A tryptophan on a short helix marks this site, with other aromatic side chains and several histidines nearby. The target was a cell wall-associated hydrolase (invasion-associated protein) from Paenibacillus, possibly just one domain of it.

Target sequence: MTHTSKKLWMGVCFTMTLAFGAGSLVIGPDTTHAASVSTADQIISTGSQFMGVRYQHGAPAGNTSSFDCSSFTQYVFGQNGIKLPRSSRQQSTVGTFVPRSQLQKGDLVFFYSPIHHVAIYMGDGKILHTFGKGGVTITDLNSGWWSSHYTTARRVL

The starting binder was an 89-residue helical miniprotein: QQQDDDDDDEADRREFEELLRDLMRVLSRNLGLSRRERRRFERLMRRAYRRRGLGRVLEMMGEFAELADRDRSRSTVAEIERRLRAAAA

Modelled complex:
């Protein structure tokens, strides 16, 4: 399953890279110049650069050699012009509430009650986050542990 | 002030125990834990909680649930136990 997550992400990245190589010009006109989807794509791209970076509870803000769940989101969004507070609980109060059925790429999703974890929604039922030994990784939101402990989501874009 | 701190510790303890129950249900279902294995995991998880706190243990719970979902073999039981012993040390 760990190999499946990395394989899926690598496959997605590899596929997207090939698509960009073959169809970059075609894709550009299909999106609006001011679309929040474009910012959301930048956020996912930024976060994906850190795949496998180790987890460190309490990692300093701005550190890129290790992250905790909320320092990861804080760094990634900050690199894209969106300031987030340091903790996952604080992050859960910013932006606008999003019902789970209305999740869009770039939304922040939060877990546990009270909140102790945050991830970035990637679309297609996947989240980009870091929570443990595997470092920054992609996880299925809609089955298993994370589905059962989902709490809320916020849109900050 | 002291009463607020005690309430927070108790609330954290209750949350931990609920999540531990949830985790053991997942691990038992996916890995076929014996009663002895379940009790050992619970004991090690409680020690890890005392040593590391709720935040660190939540990280481990997510890891173990994902491991058990992805690889339901007996080697996963051994790997989880190894990680638990390290955290409880």
């Amino acid at each position: 399953m760990t190999h499946t997550s990395k394989k899926l992400w690598m496959g997605v990245c590899f596929t997207m890279t090939l698509a960009f190589g073959a169809g970059s010009l075609v894709i550009g006109p299909d999106t609006t110049h001011a679309a929040s989807v474009s910012t959301a794509d930048q956020i996912i791209s930024t976060g994906s650069q850190f795949m496998g970076v180790r987890y460190q509870h309490g990692a300093p803000a701005g550190n890129t050699s290790s992250f905790d769940c909320s320092s990861f989101t804080q760094y990634v969004f900050g690199q894209n012009g969106i300031k987030l507070p340091r903790s996952s609980r604080q992050q859960s109060t910013v932006g606008t509430f999003v019902p789970r059925s209305q999740l869009q790429k770039g939304d922040l999703v939060f877990f546990y009650s009270p909140i102790h974890h945050v991830a970035i929604y990637m679309g297609d039922g996947k989240i980009l986050h870091t929570f443990g030994k595997g470092g920054v990784t992609i996880t299925d939101l809609n089955s298993g542990w994370w589905s059962s402990h989902y709490t809320t989501a916020r849109r900050v874009l | 002030q002291q009463q607020d701190d005690d309430d927070d510790d108790e609330a954290d303890r209750r949350e931990f125990e609920e999540l531990l129950r949830d985790l053991m249900r997942v691990l038992s279902r996916n890995l076929g834990l014996s009663r002895r294995e379940r009790r050992r995991f619970e004991r090690l998880m409680r020690r890890a909680y005392r040593r590391r706190g709720l935040g660190r243990v939540l990280e481990m719970m997510g890891e173990f649930a994902e491991l058990a979902d992805r690889d339901r073999s007996r080697s996963t039981v051994a790997e989880i136990e190894r990680r638990l012993r390290a955290a409880a040390a």

Its first and third helices met that tryptophan, the target's Trp145, while its fourth lay near the target's Lys133. All structures and outcomes here came from computational prediction, and none was measured.

## Trial 1

Gly55Asp/Arg83Glu was predicted to be beneficial. On the binder's third helix, Asp55 gained packing against the target's His57 and a hydrogen bond to His116. On the fourth, Glu83 replaced a like-charge encounter with the target's Lys133 with a salt bridge. Either could have helped, and both were carried forward as the running best.

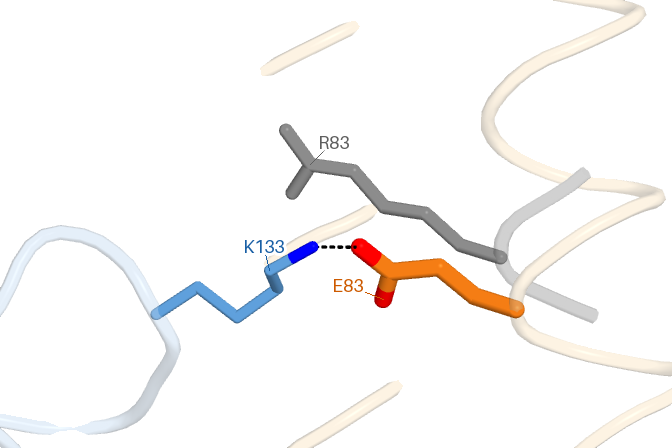
Arg83Glu beside Lys133, with the old side chain gray, the new one orange and the target blue. Dashes in these pictures mark polar contacts in a single prediction; a bond that most other predictions lack is treated as absent in the text.

## Trial 2

The prediction for Glu15Asp/Glu63Arg was strongly deleterious. Asp15, on the first helix, kept its contacts with the target's Pro114 and His116. On the third, Arg63 lost the glutamate's packing against the target's Lys133, plausibly through charge repulsion, and the binder shifted.

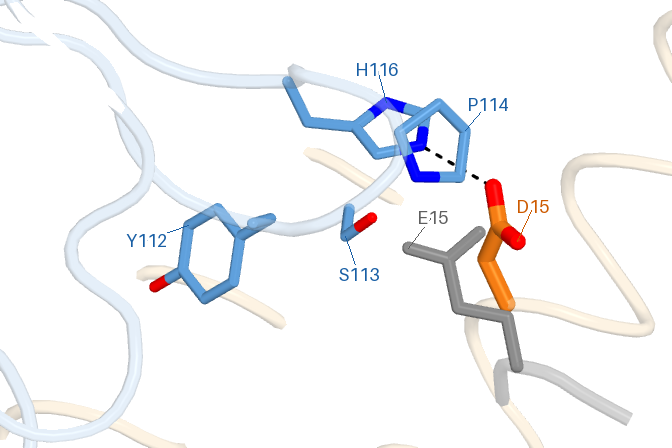
Glu15Asp with the target's Tyr112, Ser113, Pro114 and His116.

## Trial 3

Glu15Trp/Ala65Trp was predicted to be strongly deleterious. Trp15 spread across the target's 112–116 segment but gave up the hydrogen bond to His116. Trp65, on the third helix, touched the target's Trp145 as alanine had. The binder moved, suggesting that the added bulk fitted poorly.

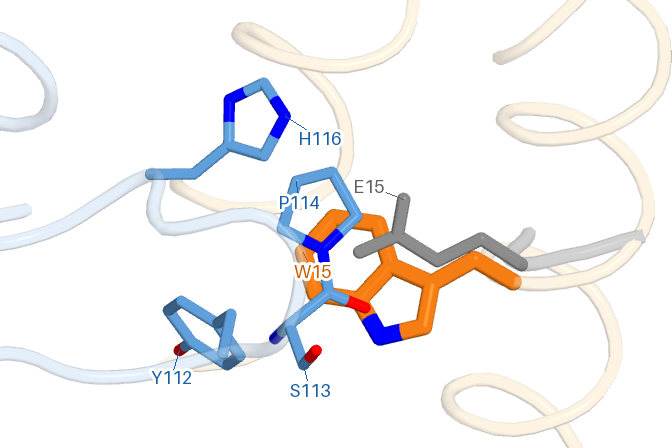
Glu15Trp with the target's Tyr112, Ser113, Pro114 and His116.

## Trial 4

Asp22His/Gly62Tyr was also predicted to be strongly deleterious. His22, on the first helix, lacked the aspartate's hydrogen bond to the target's His149. Where glycine had only grazed the target, Tyr62 packed against Phe131, Trp145 and Trp146. Perhaps there was too little room: the binder shifted, and its Glu15 and Glu66 lost hydrogen bonds, though new contacts formed elsewhere.

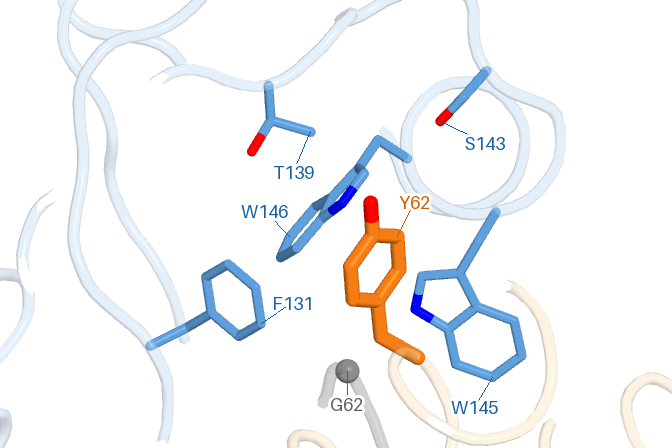
Gly62Tyr with the target's Phe131, Trp145 and Trp146.

## Trial 5

For Glu59Thr/Glu66Lys, both on the third helix, the predicted effect was deleterious. Thr59 traded packing on the target's Tyr55 for a hydrogen bond to the Phe131 backbone. Glu66 had rested on Phe131 and hydrogen-bonded to the target's Trp146, whereas lysine, which cannot accept a bond from the indole NH, made scant contact.

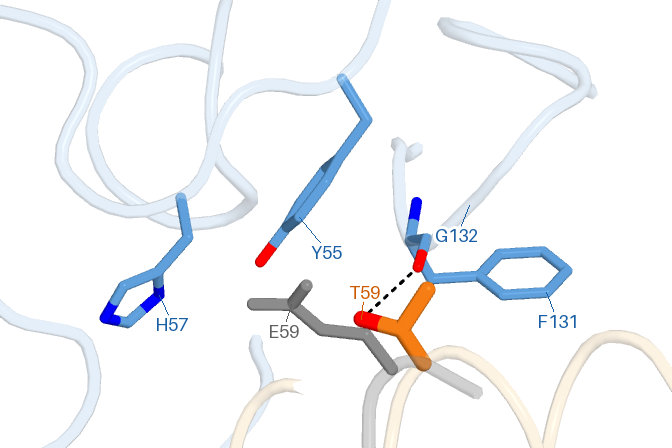
Glu59Thr with the target's Tyr55, His57, Phe131 and Gly132.

## Trial 6

Leu58Phe/Gly62Glu was predicted to be strongly deleterious. The binder's Leu58 had nestled against the target's Tyr112 and His116, one helical turn from Gly62. Enlarging both may have crowded the interface, but the variant could not be placed reliably, so its contacts were unknown.

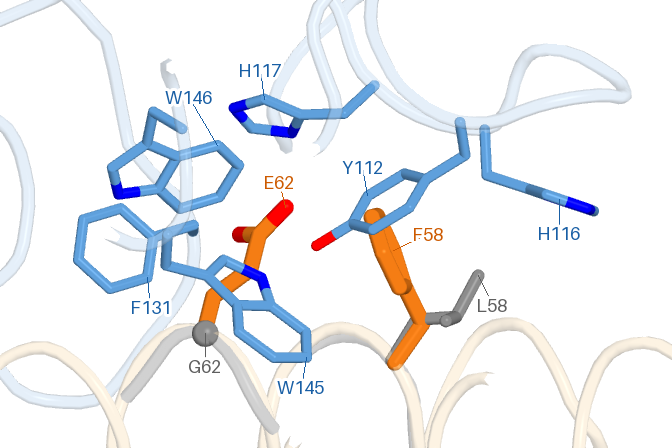
Leu58Phe/Gly62Glu laid onto the earlier design's pose, with the target's Tyr112, His116, Phe131, Trp145 and Trp146.

## Trial 7

Leu58Glu/Ala65Asp likewise had a strongly deleterious prediction. Again no trustworthy binding arrangement emerged. Both original side chains had been nonpolar and lay against target rings, so the cost of burying carboxylates was a plausible cause.

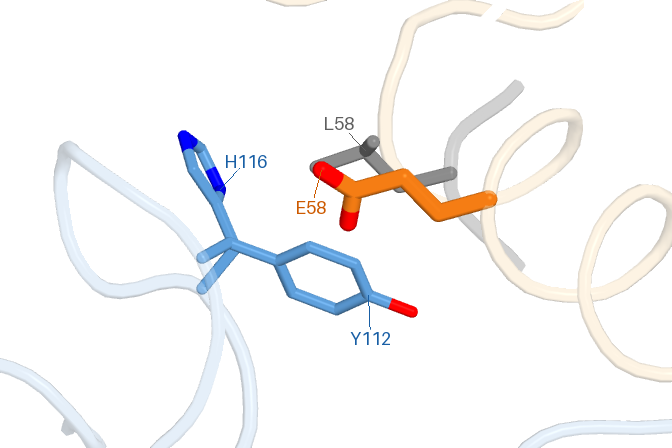
Leu58Glu with the target's Tyr112 and His116.

## Trial 8

Leu19Ile/Glu66Pro was predicted to be strongly deleterious. On the first helix, Ile19 kept the target's Tyr112 and added Trp145 and His149. Pro66 touched Trp145 but lost the Phe131 packing and Trp146 hydrogen bond. Proline, lacking a backbone NH, may also have disturbed the third helix.

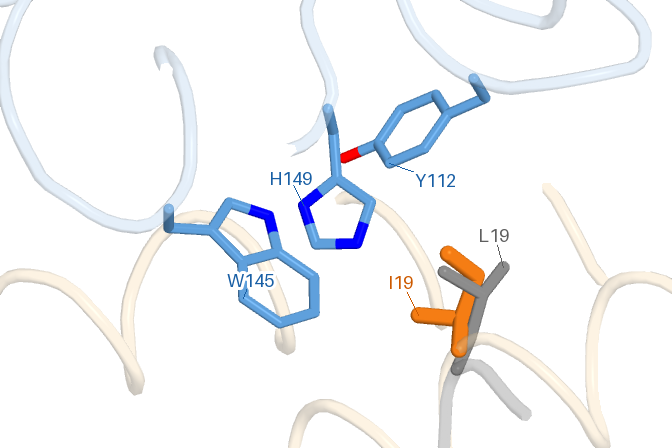
Leu19Ile with the target's Tyr112, Trp145 and His149.

## Trial 9

Glu15Gln/Glu59Ser was predicted to be beneficial. Gln15 kept the hydrogen bond to the target's His116 and added bonds to the backbone of Ser113 and Pro114; unlike a carboxylate, an amide can donate to backbone carbonyls. Ser59 stayed against the target's Tyr55 and bonded to the Gly132 backbone. The pair joined the running best, their separate contributions unresolved.

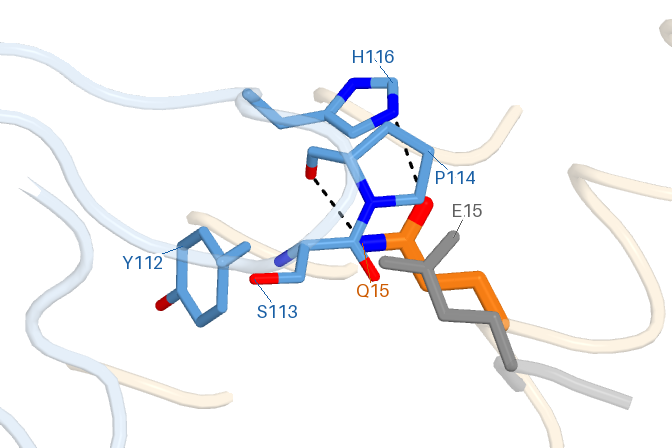
Glu15Gln with the target's Tyr112, Ser113, Pro114 and His116.

## Trial 10

The prediction for Leu19Met/Glu66Asn was deleterious. Met19 added the target's Trp145 to its Tyr112 and His149 contacts. Asn66 still bonded to the target's Trp146 but lost Phe131 and the hydrogen bond to Thr139 that glutamate made in the running best, perhaps because it was too short.

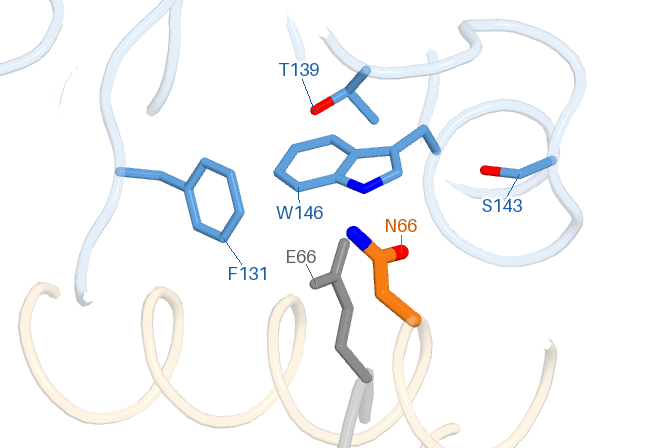
Glu66Asn with the target's Phe131, Thr139 and Trp146.

## Trial 11

Ser59Glu/Glu66Lys was predicted to be deleterious. Restoring glutamate at binder position 59 kept the target's Tyr55 but removed the bond to the Gly132 backbone. Lys66 again only brushed the surface, forfeiting hydrogen bonds to the target's Thr139 and Trp146.

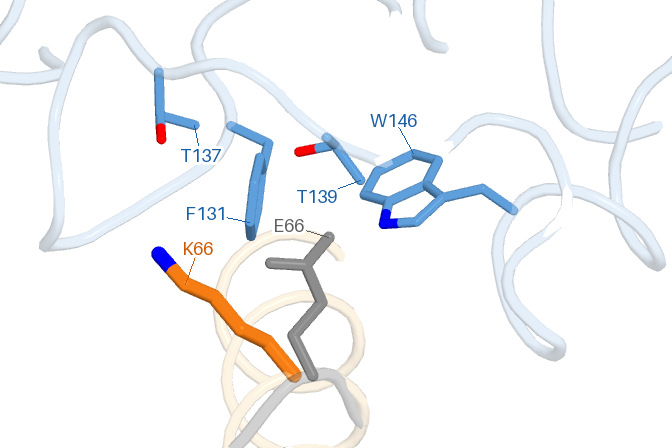
Glu66Lys with the target's Phe131, Thr137, Thr139 and Trp146.

## Trial 12

With Ser59Phe/Glu63Tyr, the predicted effect was strongly deleterious. Both new rings packed against the target's Phe131, but the binder lost its hydrogen bonds to the backbone of Gly132 and Lys133. Aromatic packing seemed a poor substitute for polar contacts along this loop.

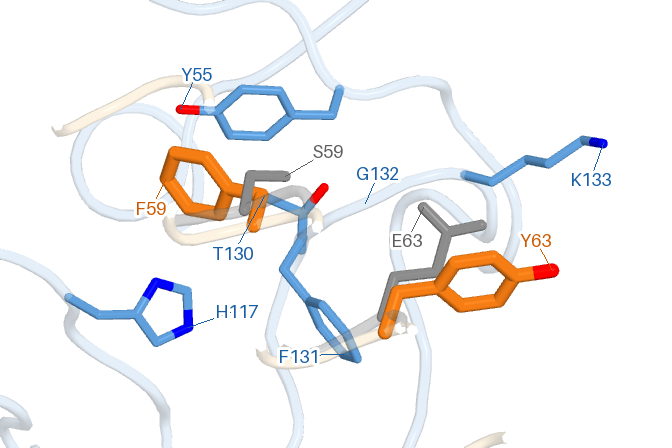
Ser59Phe/Glu63Tyr with the target's Tyr55, Phe131, Gly132 and Lys133.

## Trial 13

Gln15Phe/Asp22Ile was predicted to be deleterious. Phe15 covered the target's 112–116 segment without any of glutamine's hydrogen bonds. Ile22 left the target's Trp145 and merely touched His149, to which aspartate had bonded. The lost polar pairings probably outweighed the added nonpolar contact.

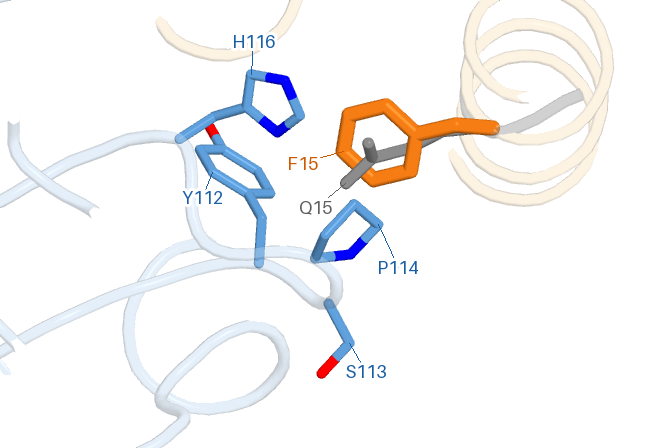
Gln15Phe with the target's Tyr112, Ser113, Pro114 and His116.

## Trial 14

Leu58Gln/Met61Leu drew a strongly deleterious prediction. Gln58 bonded to the backbone of the target's His116 but lost Tyr112, while Leu61, also on the third helix, stayed against the target's Trp145. A polar group may have suited position 58 poorly, although the branched leucine could also have contributed.

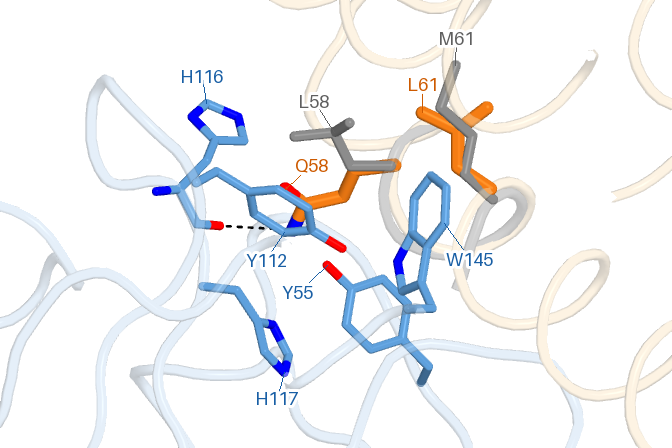
Leu58Gln/Met61Leu with the target's Tyr112, His116 and Trp145.

## Trial 15

Asp4His/Leu58Ile was predicted to be neutral. Binder position 4, early in the first helix, had no persistent target contact either way. Ile58 retained the target's Tyr112 and His116, suggesting that an aliphatic side chain of leucine's size sufficed. The running best stood.

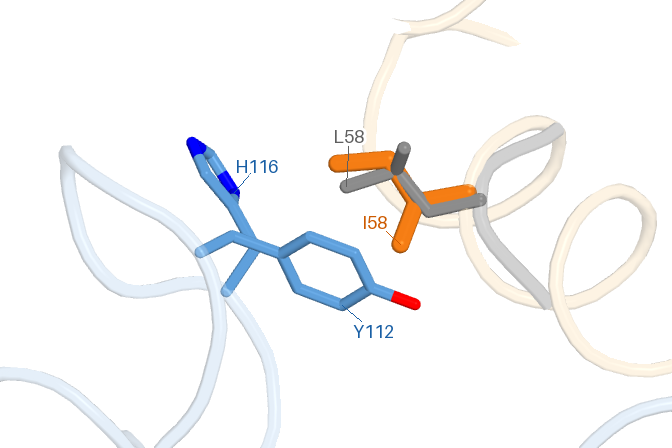
Leu58Ile with the target's Tyr112 and His116.

## Trial 16

The prediction for Asp55Ser/Asp69Lys was neutral. Ser55 stayed against the target's His57 but lost the His116 hydrogen bond. Lys69, on the third helix, bonded to the target's Ser143, where aspartate had only skimmed Gly144. Gains and losses may have cancelled, and neither edit was kept.

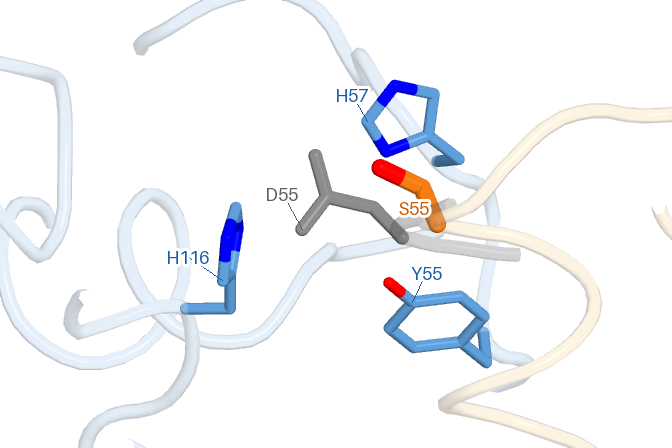
Asp55Ser with the target's Tyr55, His57 and His116.

## What the target wants

The overall best design came from trial 9 and carried Glu15Gln/Gly55Asp/Glu59Ser/Arg83Glu. It was predicted to be much better than the start, with a confidently modelled interface.

Final sequence: QQQDDDDDDEADRRQFEELLRDLMRVLSRNLGLSRRERRRFERLMRRAYRRRGLDRVLSMMGEFAELADRDRSRSTVAEIERELRAAAA

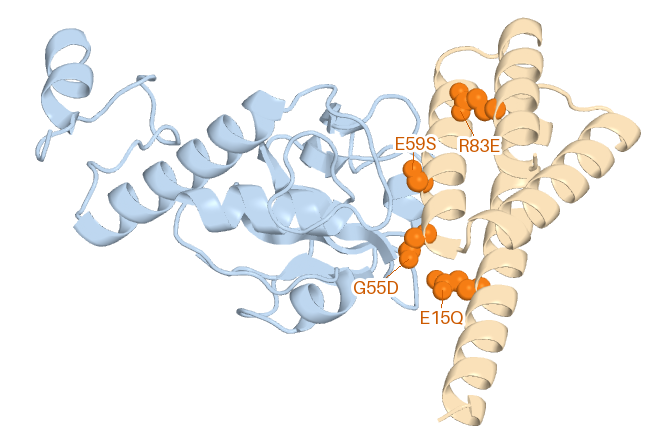
The whole final complex, with the target pale blue, the binder pale orange and side chains that differ from the start as orange spheres.

Because edits came in pairs, preferences at single positions remained inferences. The predictions favored a nonpolar center: leucine or isoleucine at binder position 58 against the target's Tyr112 and His116, Leu19 against Tyr112 and His149, and Leu23, Met61 and Ala65 against Trp145, with glycine left at 62.

Around that center, they favored hydrogen-bonding side chains: the binder's Gln15 for the target's Ser113, Pro114 and His116, Asp22 for His149, Ser59 for Gly132, and Glu66 for Thr139 and Trp146. Binder position 55 accepted aspartate or serine. Near the target's Lys133, they favored acids, supplied by the binder's Glu63, Glu79 and Glu83.

The changes to avoid, according to the predictions, were positive charge near the target's Lys133, polar or charged groups at binder position 58, large rings at 15, 58, 59, 62, 63 or 65, and replacement of Asp22 or Glu66. Extra packing repeatedly failed to pay when hydrogen bonds were lost with it.